# Recognition of translation initiation factor 6 by a minibinder

A phenylalanine carried on a loop marks the binding site on translation initiation factor 6 from *Sulfurisphaera tokodaii*, offering its aromatic ring to a 64-residue minibinder. All structures here are computed, and each outcome comes from comparing predicted interfaces rather than from measurement.

Target sequence: MIIDKLTIFGTDNIGIYIFTNDKYTIVPKNLDVETIQKIQETFKTEIIQTTIAKSFLIGIFVAGNNNVILLPRNVDDEEVKKIKDIARDVRVEILDIRPTALGNIILTNSYGALIYPELSSIEFKKIKESLQIDNIEKGSIANIITVGSVGVITDKAGLVHIDTTEEELDKLSKLFRVKIDTGTVNFGSAFIHSGLIANRNGVLVGSATTGPEILRIQRAFSD

Starting binder: MKLDISEKELLDKVLEGYEKAEKEGDKSFSGLKQYKGDPEVLKELVKVAKRSGINSVKDFFITI

A model of the two together, with the target as the first chain:
Amino acid sequence: MIIDKLTIFGTDNIGIYIFTNDKYTIVPKNLDVETIQKIQETFKTEIIQTTIAKSFLIGIFVAGNNNVILLPRNVDDEEVKKIKDIARDVRVEILDIRPTALGNIILTNSYGALIYPELSSIEFKKIKESLQIDNIEKGSIANIITVGSVGVITDKAGLVHIDTTEEELDKLSKLFRVKIDTGTVNFGSAFIHSGLIANRNGVLVGSATTGPEILRIQRAFSD
Amino acid sequence: MKLDISEKELLDKVLEGYEKAEKEGDKSFSGLKQYKGDPEVLKELVKVAKRSGINSVKDFFITI
Repeated sequence: MIIDKLTIFGTDNIGIYIFTNDKYTIVPKNLDVETIQKIQETFKTEIIQTTIAKSFLIGIFVAGNNNVILLPRNVDDEEVKKIKDIARDVRVEILDIRPTALGNIILTNSYGALIYPELSSIEFKKIKESLQIDNIEKGSIANIITVGSVGVITDKAGLVHIDTTEEELDKLSKLFRVKIDTGTVNFGSAFIHSGLIANRNGVLVGSATTGPEILRIQRAFSD
Repeated sequence: MKLDISEKELLDKVLEGYEKAEKEGDKSFSGLKQYKGDPEVLKELVKVAKRSGINSVKDFFITI
């Protein structure tokens, strides 16, 4: 398990720029070679360089797991084509719902999903159909309804908002079928997704993340 | 056809909405805390919203 620090575009909020699963990592254009190499070495995935909705904010707009990459309705056709040309081993689907910041509203792995609760029944059904999983619920984490912003969950482990109660953790661990712990990133931020990116092979954290925070992250994602 | 507002006008309204919600304890804006200290992210999100035809704070928070 690799755990390393990263800065992207001069900021420690690395997770707003990157989506990864165990097979593919989507990153913005104009990253230097050193940064791309660190990402590839950490996650051991194929790298897809693109924009989403003409934006570099990949991690905000993309959600998914090891089975599907979900793109927002405002994605460009050329962006979809670039992703599909490389990501041949996962489904790539455009999600036709009003919210477009899918990474903030969908928290998912292969076994379960927690969804932003203020969606219509039709929108929730569209997400369920795209994910093709039965363990899917609406909810919040530590009273934050943008559930994707406050957690990172893989098929092996997860880390969520520091104020998540033990009762909530037990429910989340059952929903996602992995052990889930609490923590912070970037010197005290509870918005895990913005400061942390993980798959089964490794973790990248924002460079402001402290030694004690990294120790907790290592405990969460390592056996 | 709706009258468009500028990116600057939408950004200003989003920031005002966030400040008001924080003072009043309105949790609907709590997700914006993730961007604290990074105003360039909000500017980029406003640009995306404008490209998608968004002209109000209400539609911004539904869409983004």

Initially, the binder's second helix lays Lys33 and Gln34 against that ring, Phe191, while its Tyr35 hydrogen-bonds to target Asn104. The third helix covers a hydrophobic patch of target Ile16, Leu57, Ile60 and Phe61, and binder Thr63 pairs backbones with target Thr100. Each variant mutates the best binder so far, called the parent sequence, and is compared with it.

## Glu44 to Val and Ile64 to Tyr

Together, these mutations weaken predicted binding to the target. Val44 still meets target Leu57 but cannot make glutamate's hydrogen bond to Ser55. Tyr64 spreads over the hydrophobic patch, yet the binder shifts and its Lys33 and Gln34 leave target Phe191. The new packing apparently fails to repay these losses.

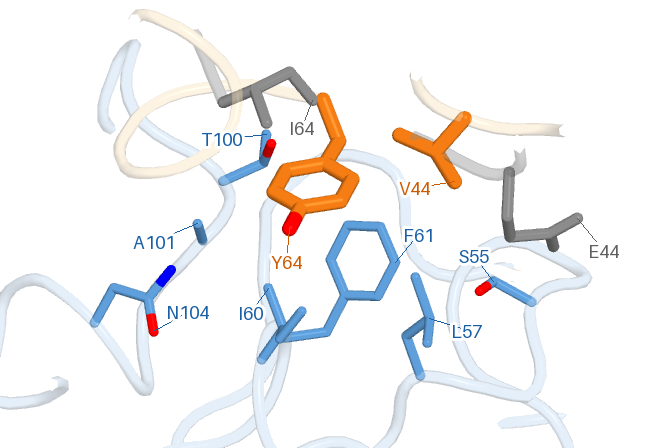
Ile64 to Tyr and Glu44 to Val are shown (old side chains gray, new orange) with target Ser55, Leu57, Ile60 and Phe61 (blue). Throughout, dashed lines are the polar contacts of just the one model drawn; only those that persist from model to model count as bonds in the text.

## Tyr35 to Leu, Val48 to Gln and Ser52 to Thr

Carrying these mutations, the binder forms a predicted interaction that roughly matches the parent's. Leu35 trades target Ile60 and Asn104 for Asn13 and Ile16, and Gln48 gives up target Phe61. The binder repositions and gains contacts with target Ile145, which may compensate.

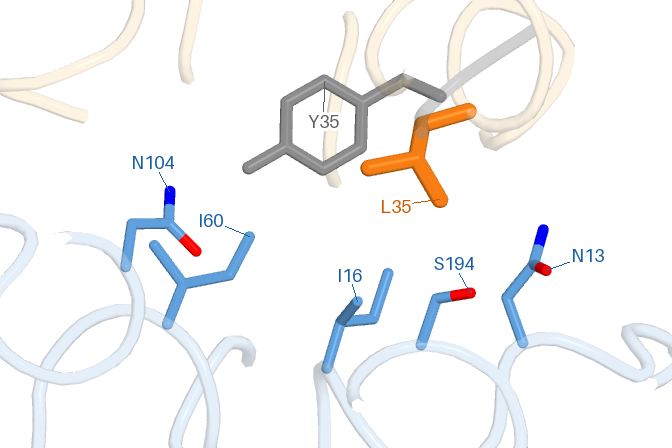
Tyr35 to Leu appears with target Asn13, Ile16, Ile60 and Asn104.

## Gly31 to Tyr, Val48 to Tyr and Thr63 to Asp

With this set, the modelled binder ends up binding about as well as before. Tyr31 rests on target Thr146, Tyr48 hydrogen-bonds to target Asn74 and Thr100, and Asp63 forms salt bridges with target Arg73 and Arg98. Binder Arg51 loses its packing against target Lys54, but the contacts do not readily explain the lack of gain.

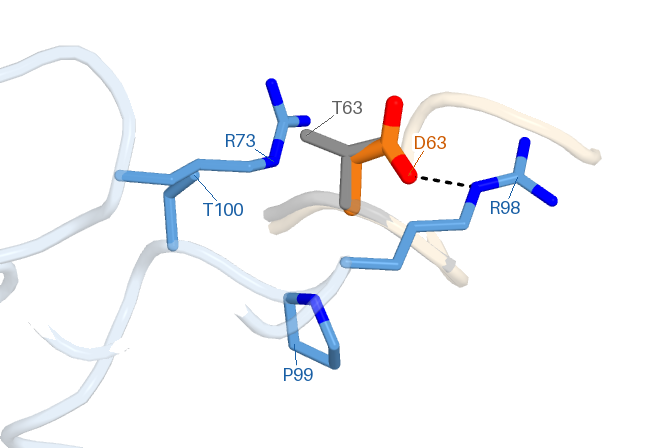
Thr63 to Asp appears with target Arg73, Arg98 and Thr100.

## Ser30 to Ile, Ile62 to Glu and Thr63 to His

These changes leave predicted binding essentially unchanged. Ile30 lies against target Ile144, Glu62 pairs its charge with target Arg98, and His63 hydrogen-bonds to target Arg73 and Arg98. Such polar bonds may only repay the cost of displacing water.

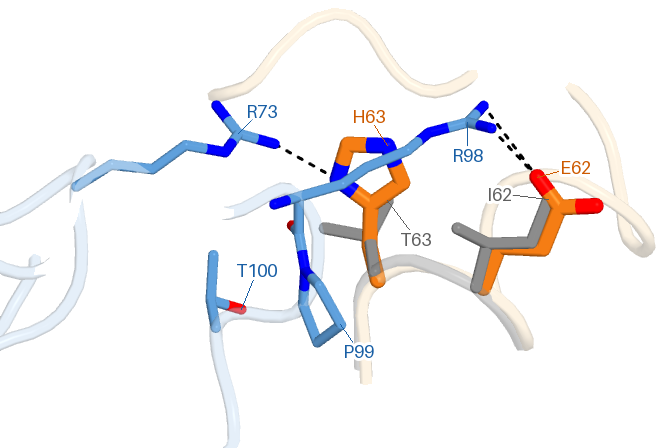
Thr63 to His and Ile62 to Glu appear with target Arg73 and Arg98.

## Leu15 to Ile, Arg51 to Lys and Thr63 to Tyr

This variant forms a weaker predicted interaction than the parent sequence. Lys51 loses arginine's hydrogen bond to the backbone of target Ala53. Tyr63 leans on target Arg98 while binder Ile62 loses that contact, and position 15 stays off the interface. Either loss could contribute.

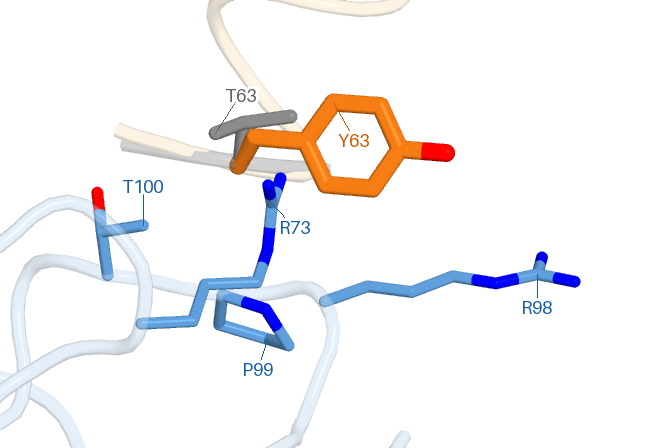
Thr63 to Tyr appears with target Arg73, Arg98 and Thr100.

## Ser30 to Gln and Gly31 to Ala

With Ser30 to Gln and Gly31 to Ala, the binder is predicted to bind better. Both original residues only graze the target. The longer Gln30 hydrogen-bonds to the backbone of target Asn143 and Ile145 and lies along Ile144. Ala31 fits against target Asn104 and Thr146, bonding to the latter through its backbone. Alanine also favors helices more than glycine does, so both mutations may help. This variant becomes the parent sequence.

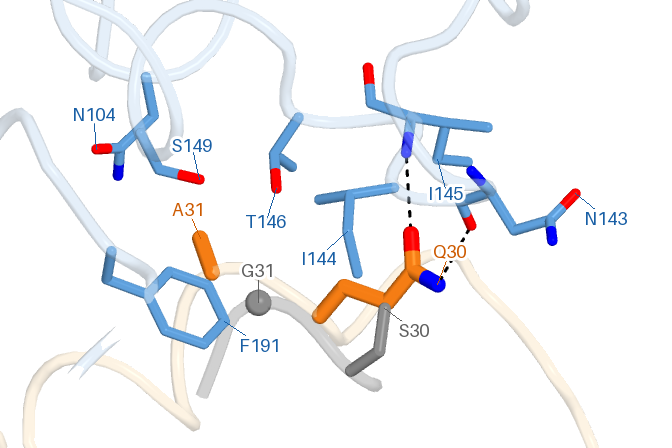
Ser30 to Gln and Gly31 to Ala appear with target Asn104, Asn143, Ile144, Ile145 and Thr146.

## Ser52 to Asn, Ser56 to Thr and Ile62 to Glu

These mutations leave computed binding much as it was. Glu62 again forms a salt bridge with target Arg98, but binder positions 52 and 31 lose hydrogen bonds to target Asn74 and Thr146, respectively. Thr56 makes no lasting contact. Gains and losses plausibly cancel.

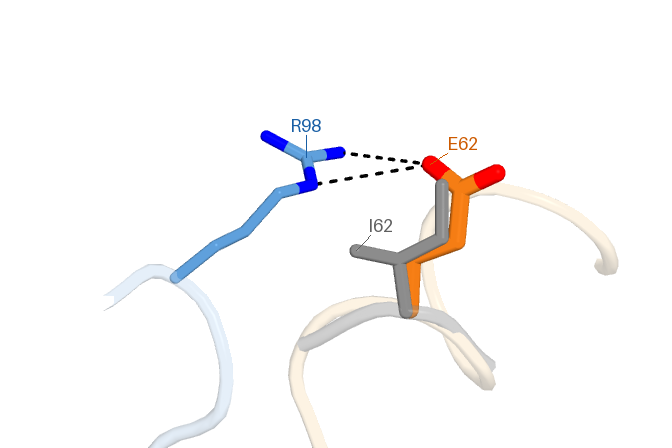
Ile62 to Glu appears with target Arg98.

## Ser28 to Arg, Lys33 to Asp and Ser52 to Asn

Carrying this set, the binder forms a slightly stronger predicted interaction, and all three mutations are kept. Arg28 only brushes the target around Glu118, Asp33 stays on target Phe191, and Asn52 replaces a hydrogen bond to target Asn74 with packing. Long-range charge attraction may help, but no contact clearly explains the gain.

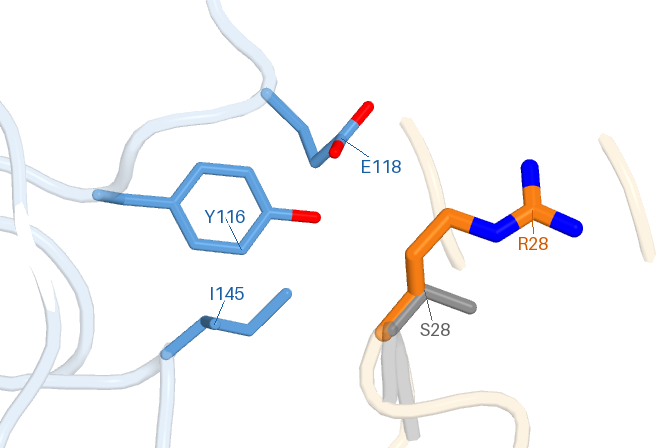
Ser28 to Arg appears with target Tyr116, Glu118 and Ile145.

## Lys2 to Asn and Lys58 to Glu

With these lysines replaced, the modelled binder binds about as well as before. Neither position engages the target in either form, and the loss of one hydrogen bond from binder Thr63 to target Thr100 has no evident cost.

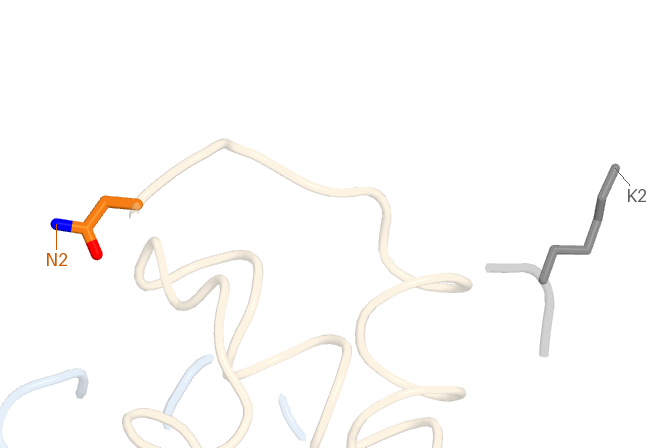
Lys2 to Asn is shown with the old binder laid onto the new pose and no target residue nearby.

## Gln34 to Thr, Tyr35 to Phe and Asp38 to Val

This combination greatly weakens predicted binding. In the parent sequence, Gln34 and Tyr35 both hydrogen-bond to target Asn104. The shorter threonine and the phenylalanine, which lacks a hydroxyl, retain most of the packing but lose both bonds. Leaving the target's amide without these partners is a likely cause, although Val38 also puts a nonpolar group near target Asn13.

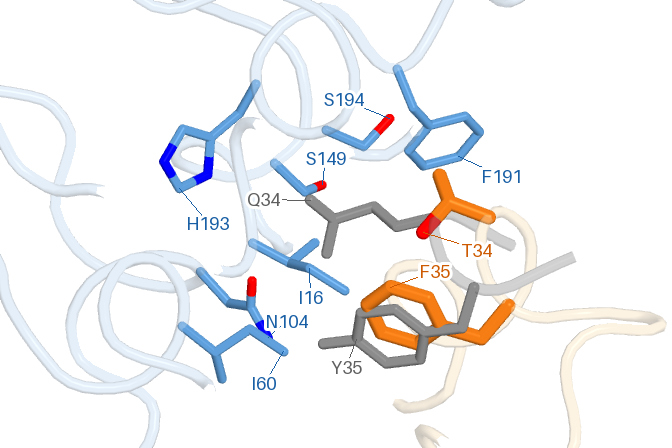
Gln34 to Thr and Tyr35 to Phe appear with target Ile16, Ile60, Asn104 and Phe191.

## Gln30 to Ser, Asp33 to Lys and Asn52 to Ser

Carrying these reversions, the binder forms a weaker predicted interaction than its parent. Ser30 touches target Ile144 but no longer bonds to the flanking backbone. Lys33 keeps target Phe191, while Ser52 scarcely reaches target Asn74. The lost backbone bonds offer the simplest explanation, though the variant does not isolate them.

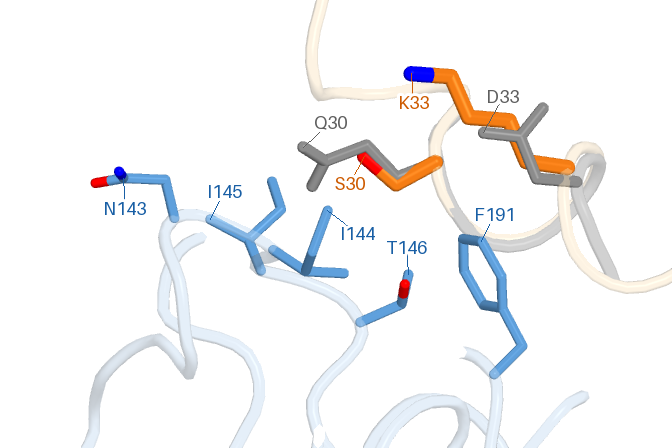
Gln30 to Ser and Asp33 to Lys appear with target Asn143, Ile144, Ile145 and Phe191.

## Lys13 to Glu, Glu22 to Lys and Phe29 to Pro

With these mutations, the binder ends up binding slightly better in the prediction, and the variant becomes the parent sequence. None of the positions holds a contact with the target before or after. The effect may be indirect, perhaps through proline stiffening the loop ahead of binder Gln30.

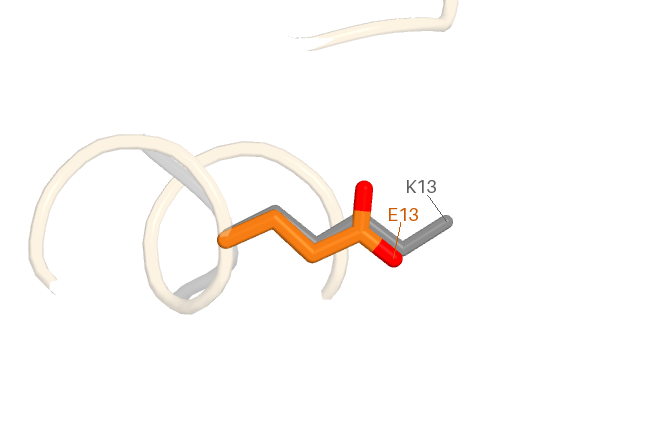
Lys13 to Glu is shown with no target residue nearby.

## Lys2 to Asn and Pro39 to Glu

This pair leaves expected binding about the same. Both positions remain off the interface, and although binder Tyr35 loses its packing against target Ile16, that loss seems tolerable.

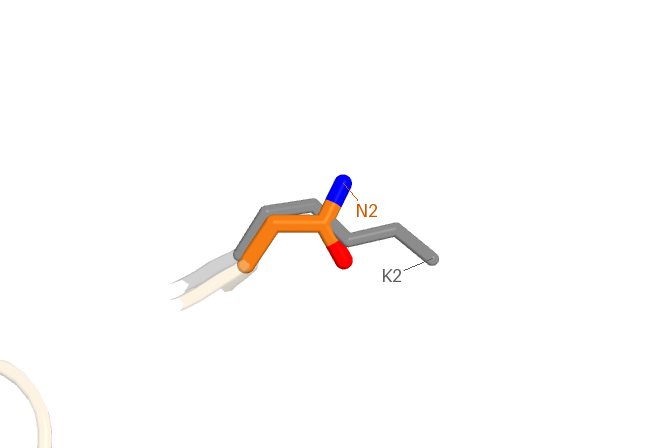
Lys2 to Asn is shown with no target residue close enough to draw.

## Arg28 to Asn, Asp33 to Lys and Thr63 to Tyr

The predicted interaction of this variant is far weaker than the parent's. Asn28 removes a positive charge near target Glu118, and Lys33 reverses a charge beside target Phe191. Tyr63 rests on target Arg73 and Arg98 but loses a backbone bond to Ala101. Binder Ala31 also loses its packing with target Asn104 and its bond to Thr146, suggesting that the damage is spread across the site.

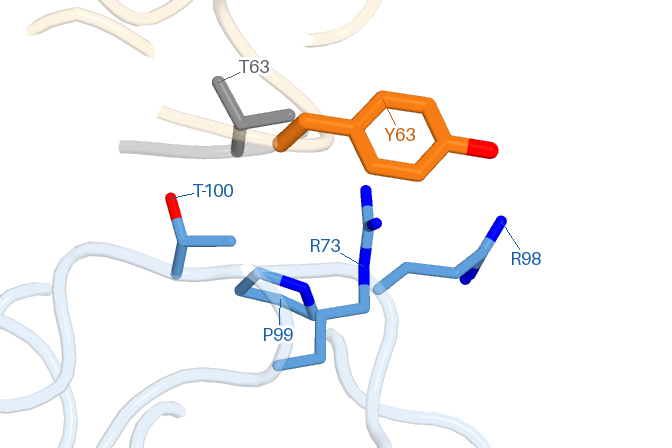
Thr63 to Tyr appears with target Arg73, Arg98 and Thr100.

## Gln30 to Trp, Asp38 to Ser and Asn52 to His

With this set, the modelled binder binds far worse. Trp30 lies against target Asn143 and Ile144 without making glutamine's bonds to the backbone, and its bulk may be why binder Ala31 again loses contacts. Ser38 hydrogen-bonds to target Thr11 and Asn13, and His52 stays on target Asn74, evidently without making up the difference.

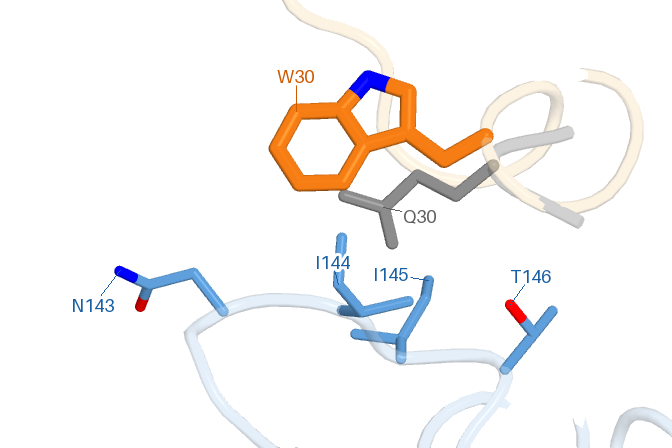
Gln30 to Trp appears with target Asn143, Ile144, Ile145 and Thr146.

## Lys27 to Ile, Arg28 to Met and Thr63 to His

These mutations sharply weaken predicted binding. Ile27 gives up lysine's packing against target Ile145, and Met28 finds no stable partner. His63 adds bonds to target Arg73 and Arg98, but binder Ala31 and Tyr35 both lose contacts with target Asn104. Making the binder's charged loop hydrophobic may unsettle the helix that follows it.

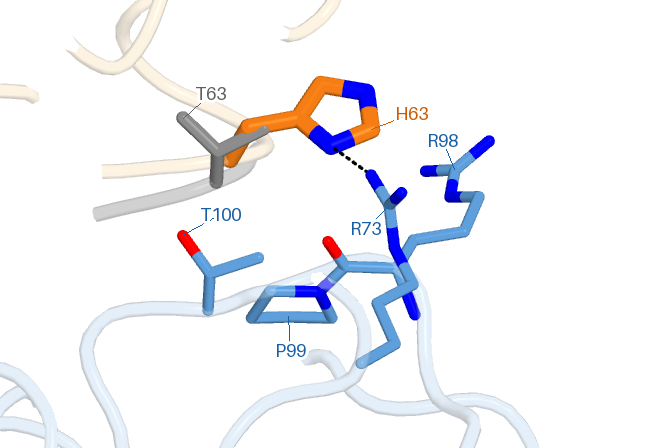
Thr63 to His appears with target Arg73, Arg98 and Thr100.

## Lys27 to Trp, Arg28 to Tyr and Asp33 to Val

Carrying these mutations, the binder forms a far weaker computed interaction than the parent sequence. Trp27 only skims target Ile145 and Tyr28 makes no lasting contact, while Val33 remains on target Phe191. Contacts with target Thr11 and Asn74 also lapse. The aromatic rings seem to find no pocket that would offset the loss of the charged side chains.

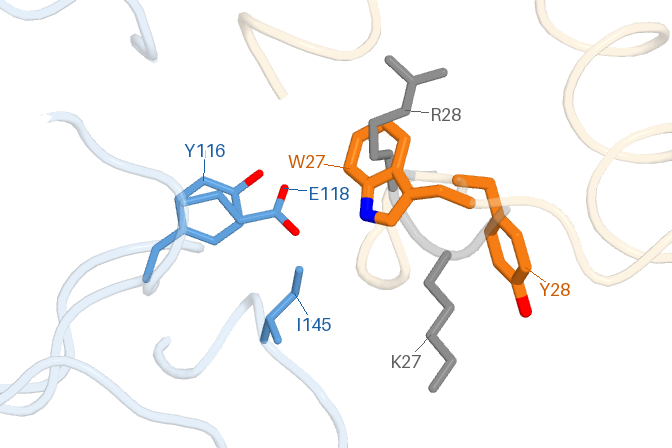
Lys27 to Trp and Arg28 to Tyr appear with target Tyr116, Glu118 and Ile145, the old binder laid onto the new pose.

## Ser6 to Thr and Lys50 to Leu

With this pair, the binder is expected to bind about as well as before. Neither position engages the target. Elsewhere, binder Ile64 gains packing with target Ala101 and binder Arg51 loses it with target Lys54, apparently an even exchange.

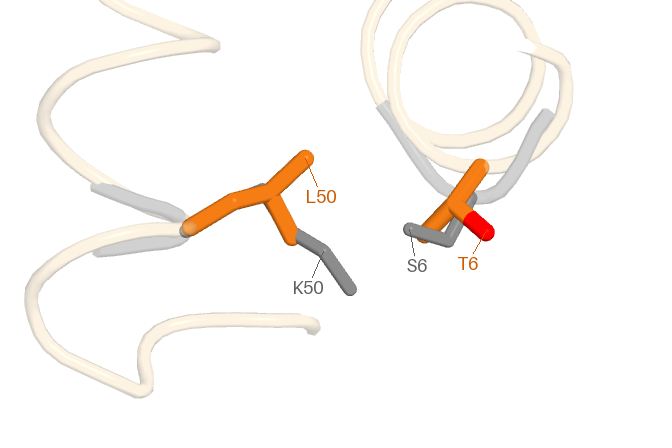
Ser6 to Thr and Lys50 to Leu are shown with no target residue nearby.

## What the target asks of a binder

The best design combines Ser30 to Gln and Gly31 to Ala with Ser28 to Arg, Lys33 to Asp, Ser52 to Asn, Lys13 to Glu, Glu22 to Lys and Phe29 to Pro. Its interface is modelled with confidence, and its predicted binding is far better than that of the starting binder.

Final binder: MKLDISEKELLDEVLEGYEKAKKEGDKRPQALDQYKGDPEVLKELVKVAKRNGINSVKDFFITI

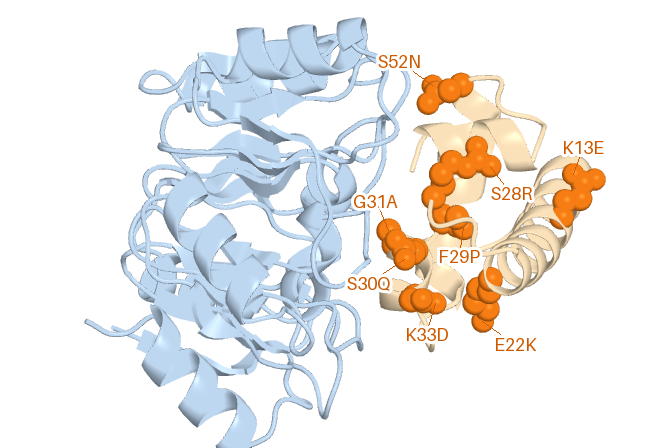
The final complex shows the target in pale blue and the binder in pale orange, with mutated side chains as orange spheres.

The predictions favor a hydrophobic center bordered by well-placed hydrogen bonds. Binder Tyr35, Val41, Leu45 and Val48 cover target Ile16, Leu57, Ile60 and Phe61. Around them, binder Asp38, Glu44 and Arg51 bond to target Thr11, Ser55 and the Ala53 backbone, respectively, while binder Thr63 pairs backbones with target Thr100 and Ala101.

In the binder's second helix, the favored arrangement has a long polar Gln30 reaching the backbone of target Asn143 and Ile145, a small Ala31 against target Thr146, and Gln34 and Tyr35 both bonding to target Asn104. Binder Asp33 and Gln34 cover target Phe191, and the preceding binder loop fares best with basic Lys27 and Arg28.

Because the mutations come in groups, these preferences are inferences. The predictions argue against stripping target Asn104 of its polar partners, and against hydrophobic residues at binder positions 27 and 28, tryptophan at 30 or tyrosine at 63. Variants that add salt bridges to target Arg73 or Arg98 show no net predicted gain.